# Designing a nanobody against acetyltransferase YpeA

Target, YpeA from Hyphomicrobiales: MPVDVYQRISEENPFRAFLAALGENVLVAEIENHVVGLTAREDGDNHITDLWVDPDREGLGAGSALLHTLETRLSAKGYRIAKIDVAASNARALSLYQHRGYEIDWQERRFDPILQIELEKIGLSKTLKS

Starting nanobody, numbered sequentially: QVQLQESGGGLVQPGGSLTLSCAASGYTFGIFAMGWFRQAPGKENEGVAAILIRSGRTTYADSVKGRFTISRDNAKDTVYLRMNSLKPEDTAIYYCASLRISASGSTMKTYWGQGTQVTVSS

Structure prediction before any mutation:
Amino acid sequence: MPVDVYQRISEENPFRAFLAALGENVLVAEIENHVVGLTAREDGDNHITDLWVDPDREGLGAGSALLHTLETRLSAKGYRIAKIDVAASNARALSLYQHRGYEIDWQERRFDPILQIELEKIGLSKTLKS
Amino acid sequence: QVQLQESGGGLVQPGGSLTLSCAASGYTFGIFAMGWFRQAPGKENEGVAAILIRSGRTTYADSVKGRFTISRDNAKDTVYLRMNSLKPEDTAIYYCASLRISASGSTMKTYWGQGTQVTVSS
């Protein structure tokens, strides 16, 4: 099934208009009008702050398509490096990032003020093509 | 599952102010965004304001820009909607909502509060 990457979520999600208003900072992947992946650069810089992929759809390339699209946009904006953080326990996301050419820069325990827990985090970066 | 509890609604005169709050509890891991939505009598539900939980980046409906402010208390999993310069057209039931991605990454769901009434009339 084709994976479509859009700056919009399907009409069934009430947050759709809000996420679209954030423009290029939030991307979704849809299959047959169902959201199967989401990525964001919430700070508006070269840090990819969020990546989610429906585990039932992992073999369909949604994560790679989302990362490719974001990396292309970052490169077009003149960034030479993309950065991403991940919980060390998130083996699926870590595997995807490394497959996509991201390399580990650091690993440390950090308090996450949104989740209000302390967890092991891994920071990765990738040199972008110009 | 996420439970959302709104408070702060009431009756206010035009030009007045109210602050709504929405406390998230239960399994709040993975909340990506929270927002306020409203439904006036005979109208469809419309988005009012949203905030991204990690960055604090906000967005607003055009009809409330400059009058309403959404904010978040990171320590308490609570979002607020400060409503100033209220107009009769702002009369509605206001709902808090959260957009959550499950810890396993298998689902993305919206959770809703029960709503709080705001009435703006002289």

All structures and binding outcomes here are computed predictions, not measurements.

## F29N, L52W, S98R, G105I

How do F29N, L52W, S98R and G105I affect the starting design?

Result: Computed binding goes down, and no reliable pose emerges. Of these binder positions, only Leu52 in CDR2 originally makes a firm contact, with the target's Leu22. Tryptophan may crowd that spot, but the other changes could equally be responsible.

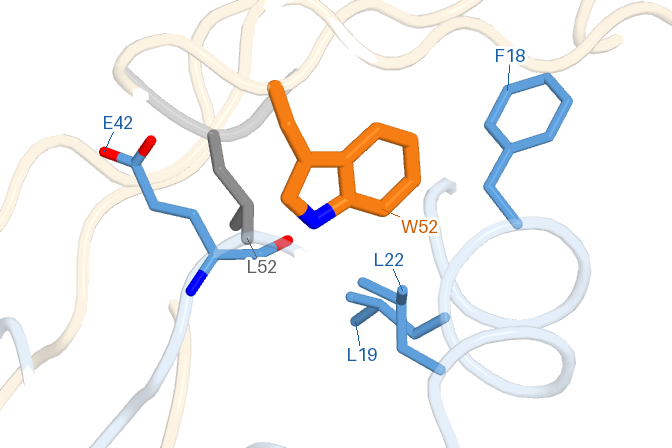
L52W near target Phe18, Leu19 and Leu22, with the old side chain gray, the new one orange and target residues blue. Each close-up shows one of several predicted models, with close polar atoms joined by dashes; the text follows the consensus of the predictions, so the two can differ.

## A33S, G35K

What happens with A33S and G35K in CDR1?

Result: Predicted binding is weaker, with no dependable pose. In the starting design, Ala33 rests against the target's Phe15 and Gly35 grazes it. A hydroxyl and a long, charged side chain probably suit this aromatic neighbor poorly.

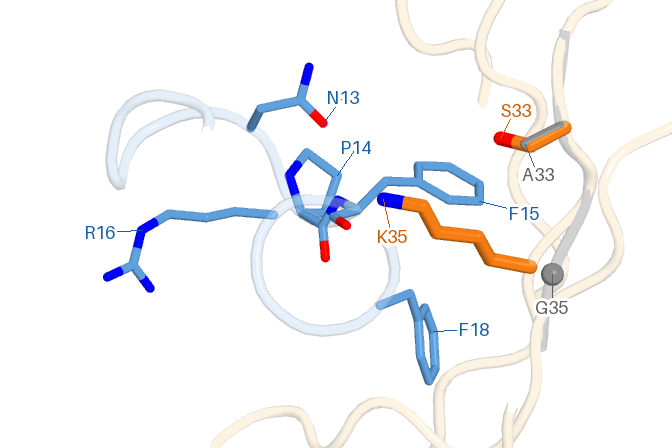
A33S and G35K near target Pro14, Phe15 and Phe18.

## F29I, F32L, A33H, G105Y

How does a mutant with F29I, F32L, A33H and G105Y fare?

Result: The calculation disfavors it and cannot place it reliably, so the starting design remains the running best. Binder Phe32 and Ala33 originally meet the target's Leu38 and Phe15. Shrinking the first and making the second polar may spoil that hydrophobic fit.

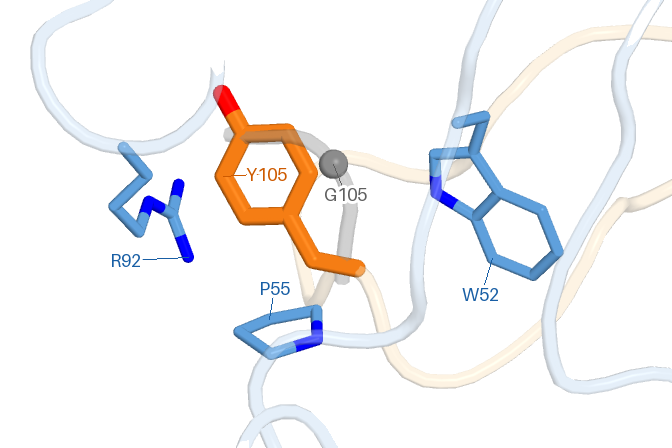
G105Y near target Trp52, Pro55 and Arg92.

## A33L, S55G, I101K, S106D

What do A33L, S55G, I101K and S106D do together?

Result: They are predicted to strengthen binding, and this mutant becomes the running best. Where Ala33 reaches only the target's Phe15, leucine also reaches Leu19 and Leu22, apparently filling out a hydrophobic patch.

In CDR3, Lys101 trades isoleucine's contact with target Trp52 for salt bridges to Glu42 and Asp50. Binder position 106, previously free, gains a backbone hydrogen bond to that tryptophan, while position 55 still only brushes target Glu42. No single change can be given the credit.

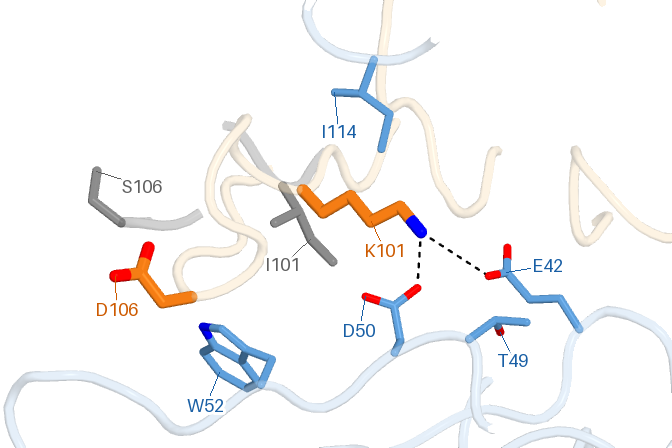
I101K and S106D near target Glu42, Asp50 and Trp52.

## F29S, G30D, K101V, M108L

Where do F29S, G30D, K101V and M108L take the running best?

Result: Computed binding goes down sharply, and the pose shifts. Val101 lies against the target's Val35 and cannot keep lysine's salt bridges, a plausible cost. Ser29 loses phenylalanine's contacts with target Ile114 and Gln116, and Leu108 loses methionine's with Leu38 and Trp52. The binder's Asp30 now meets target Trp52.

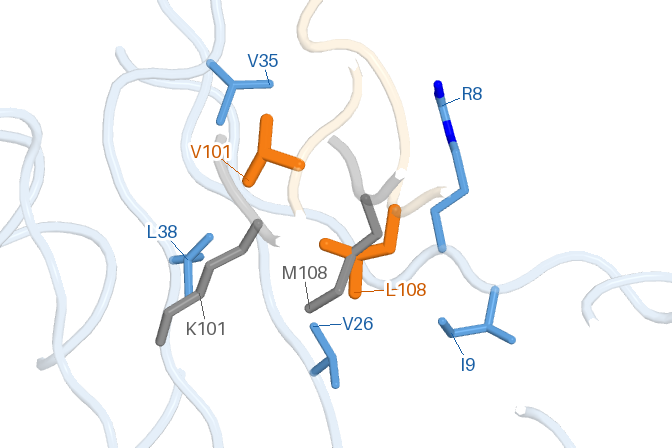
K101V and M108L near target Ile9, Val35 and Leu38.

## G30R, G55A, G105R

What follows when G30R, G55A and G105R replace binder glycines?

Result: The mutant is less likely to bind, by the model. Ala55 gains a contact with the target's Thr49, but neither new arginine finds a firm partner. The pose moves, and binder Arg54 swaps its salt bridge from target Asp43 to Asp112. These contacts do not clearly explain the decline.

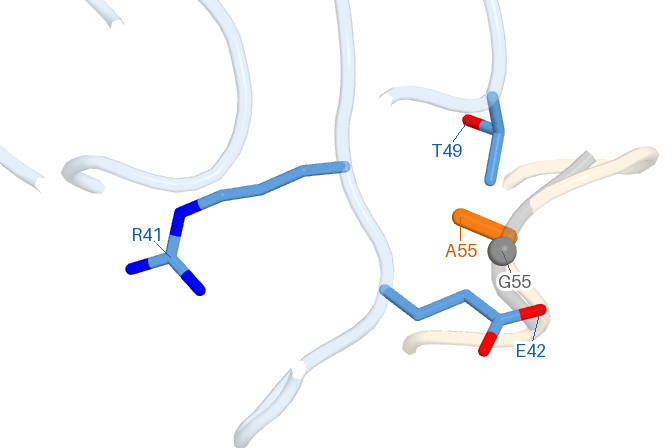
G55A near target Arg41, Glu42 and Thr49.

## R54K, M108T, T110V

How does the running best respond to R54K, M108T and T110V?

Result: Predicted binding is much weaker. Lys54 keeps arginine's charge but loses the salt bridge to target Asp43, touching Ile114 instead. Thr108 gives up methionine's contacts with target Leu38 and Trp52, and binder Phe32 also leaves Leu38. These losses seem to outweigh the contact Val110 adds with target Phe15.

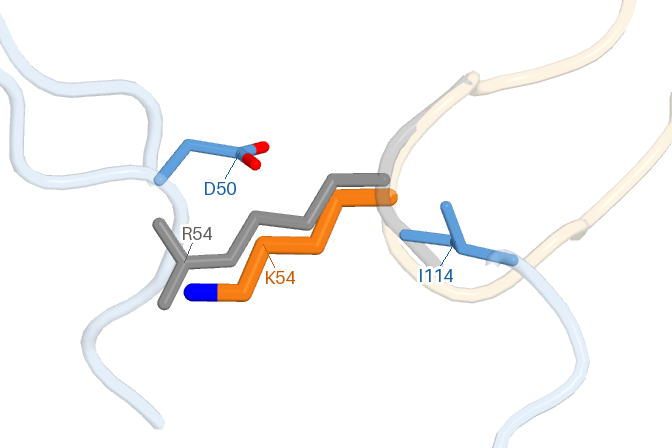
R54K near target Asp50 and Ile114.

## G55E, D106N, T107F

What is the effect of G55E, D106N and T107F?

Result: The calculation strongly disfavors them and yields no trustworthy pose. Binder Gly55 sits near the target's Glu42, so a glutamate there may be repelled. Binder Asp106 and Thr107 border target Trp52, where phenylalanine could be too bulky. Asparagine could in principle keep aspartate's backbone hydrogen bond.

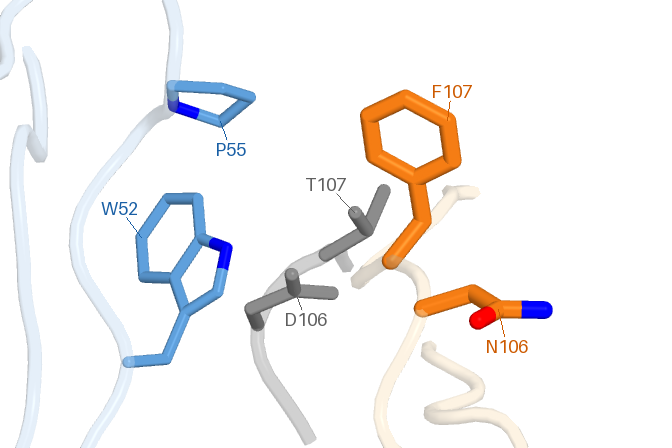
D106N and T107F near target Trp52 and Pro55.

## R57K, G105V, M108L

What comes of combining R57K, G105V and M108L?

Result: Computed binding goes up, making this the running best. In CDR2, Lys57 keeps arginine's contact with the target's Leu22. It loses a hydrogen bond to Asn25 but still lies against it, and gains a salt bridge to Asp43 that may account for the improvement.

Binder Val105 has only a glancing contact, and Leu108 meets target Val35 instead of Leu38 and Trp52. M108L also appears in an earlier, disfavored mutant, so its own effect is uncertain.

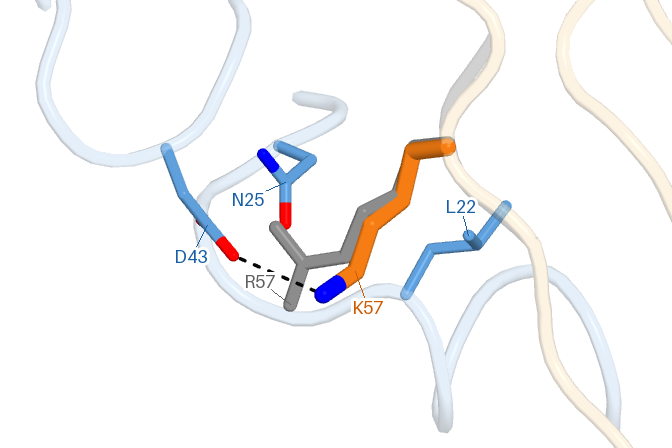
R57K near target Leu22, Asn25 and Asp43.

## L33I, L52T, R54G

How do L33I, L52T and R54G compare with the running best?

Result: They are predicted to weaken binding greatly, leaving no reliable pose. Binder Leu33 and Leu52 flank the target's Leu22, and shorter-reaching, beta-branched replacements may fit poorly. Glycine also removes the salt bridge that Arg54 now makes with target Asp112.

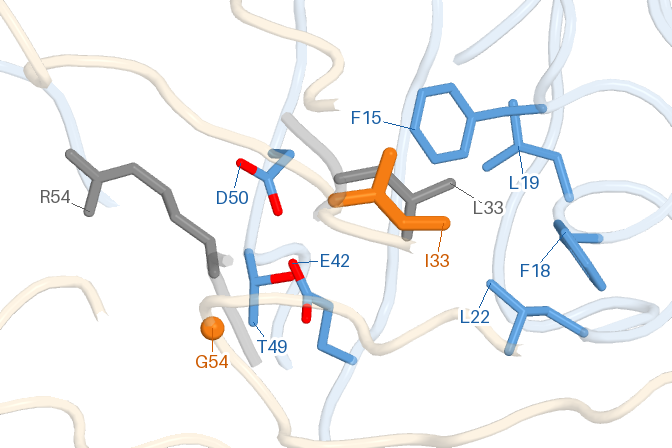
L33I and R54G near target Phe15, Leu22, Thr49 and Asp50.

## K101Y, D106T

What do K101Y and D106T bring to CDR3?

Result: Predicted binding is stronger, and both changes join the running best. By now Lys101 lies against the target's Leu38 and Trp52 while forming a salt bridge with Asp50. Tyrosine keeps all these partners, offering a ring to the hydrophobic pair and a hydrogen bond to the aspartate.

Binder Asp106 no longer has a steady contact, whereas threonine rests on target Asp56. Removing a negative charge near that acid may also help.

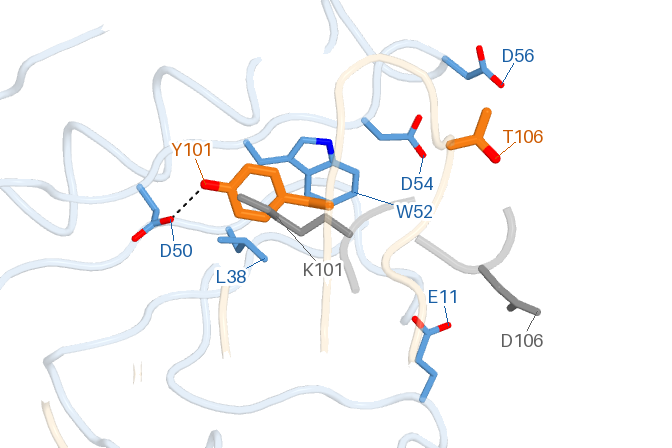
K101Y and D106T near target Leu38, Asp50, Trp52 and Asp56.

## Y101R, V105G, T107E, T110M

How does CDR3 take Y101R, V105G, T107E and T110M?

Result: This mutant is far less likely to bind, by the model, and its pose is uncertain. Arg101 could pair with the target's Asp50 but lacks tyrosine's ring. Glu107 brings negative charge near target Asp54, and Met110 may crowd Phe15, which threonine touches. Gly105 gives up only light contacts.

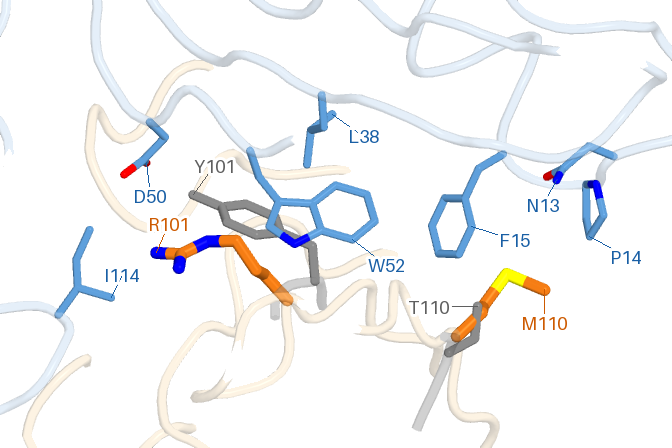
Y101R and T110M near target Phe15, Leu38, Asp50 and Trp52.

## S98K, Y101F, S102T

What happens with S98K, Y101F and S102T?

Result: Computed binding goes down steeply, with no dependable pose. Phe101 keeps the ring but lacks the hydroxyl for bonding to target Asp50. That loss is not isolated: Lys98 puts bulk and charge where serine skims target Phe15, and Thr102 adds a methyl group near target Trp52.

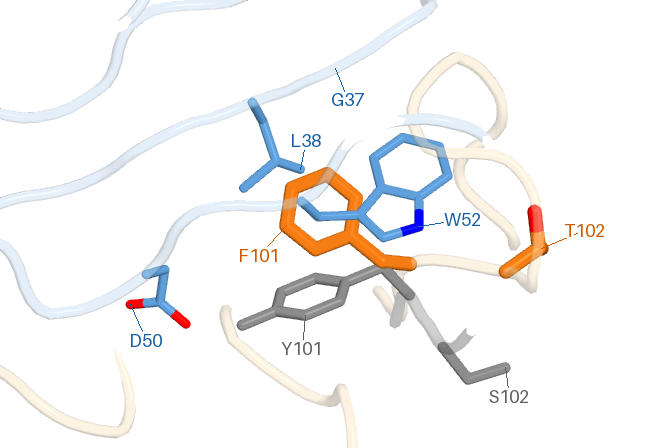
Y101F and S102T near target Leu38, Asp50 and Trp52.

## T28S, L33R

How do T28S and L33R play out in CDR1?

Result: Predicted binding is much weaker, and no convincing pose is found. Binder Thr28 has no lasting target contact, so suspicion falls on Arg33. It puts a charge where leucine nestles among the target's Phe15, Leu19 and Leu22.

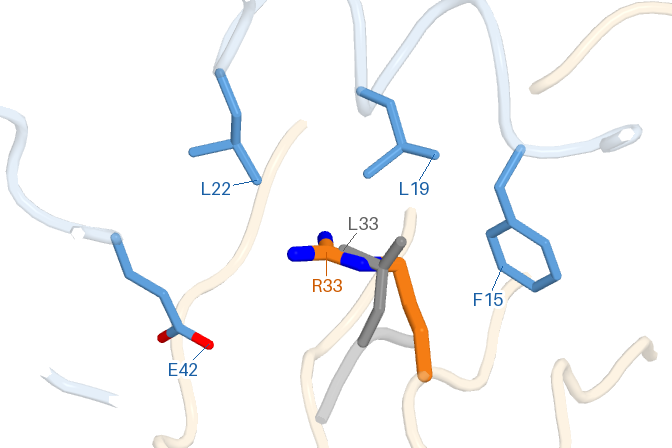
L33R near target Phe15, Leu19 and Leu22.

## G35Y, A50L, R54H, T59V

What is the outcome of G35Y, A50L, R54H and T59V?

Result: The calculation strongly disfavors this mutant and cannot settle on a pose. Tyr35 and Leu50 may overfill the spaces that glycine and alanine occupy beside target Phe15 and Phe18. His54 is shorter than arginine and mostly neutral, so it probably loses the salt bridge to target Asp112. Val59 removes a hydroxyl near target Phe18 and Leu22.

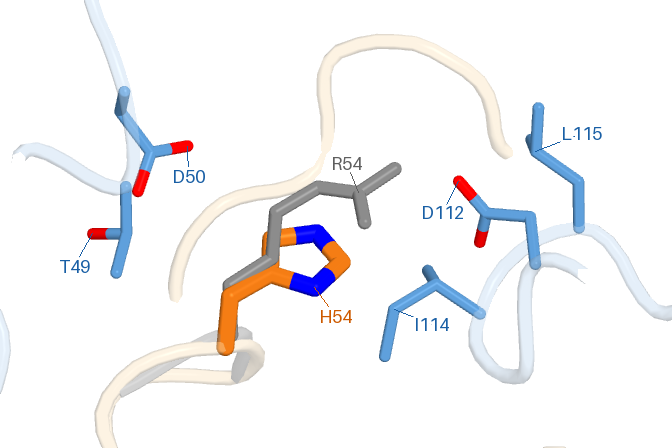
R54H near target Thr49, Asp50, Asp112 and Ile114.

## What this target wants from a binder

The best design overall carries A33L, S55G, R57K, I101Y, G105V, S106T and M108L. Its predicted binding is much stronger than the starting design's, and its modelled interface is confident.

Final sequence: QVQLQESGGGLVQPGGSLTLSCAASGYTFGIFLMGWFRQAPGKENEGVAAILIRGGKTTYADSVKGRFTISRDNAKDTVYLRMNSLKPEDTAIYYCASLRYSASVTTLKTYWGQGTQVTVSS

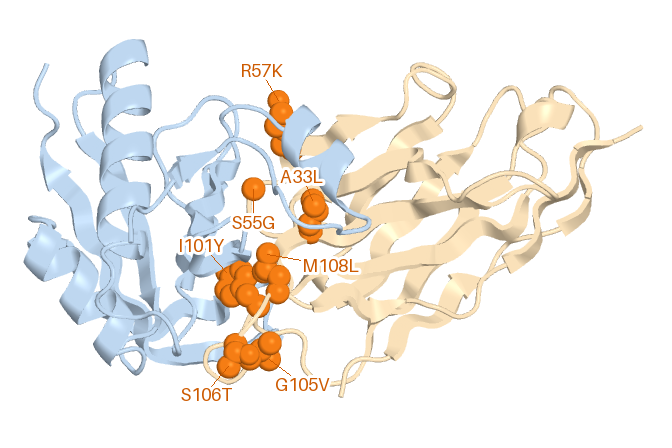
The final complex, with the target pale blue, the binder pale orange and side chains that differ from the start as orange spheres.

The predictions favor hydrophobic cover for the target's Pro14, Phe15, Phe18, Leu19 and Leu22. Binder Leu33, Leu52 and Leu99 supply it, along with framework Phe37 and Trp112, while positions 35 and 50 stay small. Binder Phe32, Tyr101 and Leu108 cover a second patch around target Leu38.

Beside these patches, the predictions favor partners for the target's acids: Tyr101 for Asp50, Lys57 for Asp43 and Arg54 for Asp112, although Arg54 also lies near the like-charged target Lys121.

They disfavor mutants that put polar or charged side chains against target Phe15, add acids near the target's own, or replace binder Arg54 or Tyr101. Because the changes come in groups, each preference remains an inference.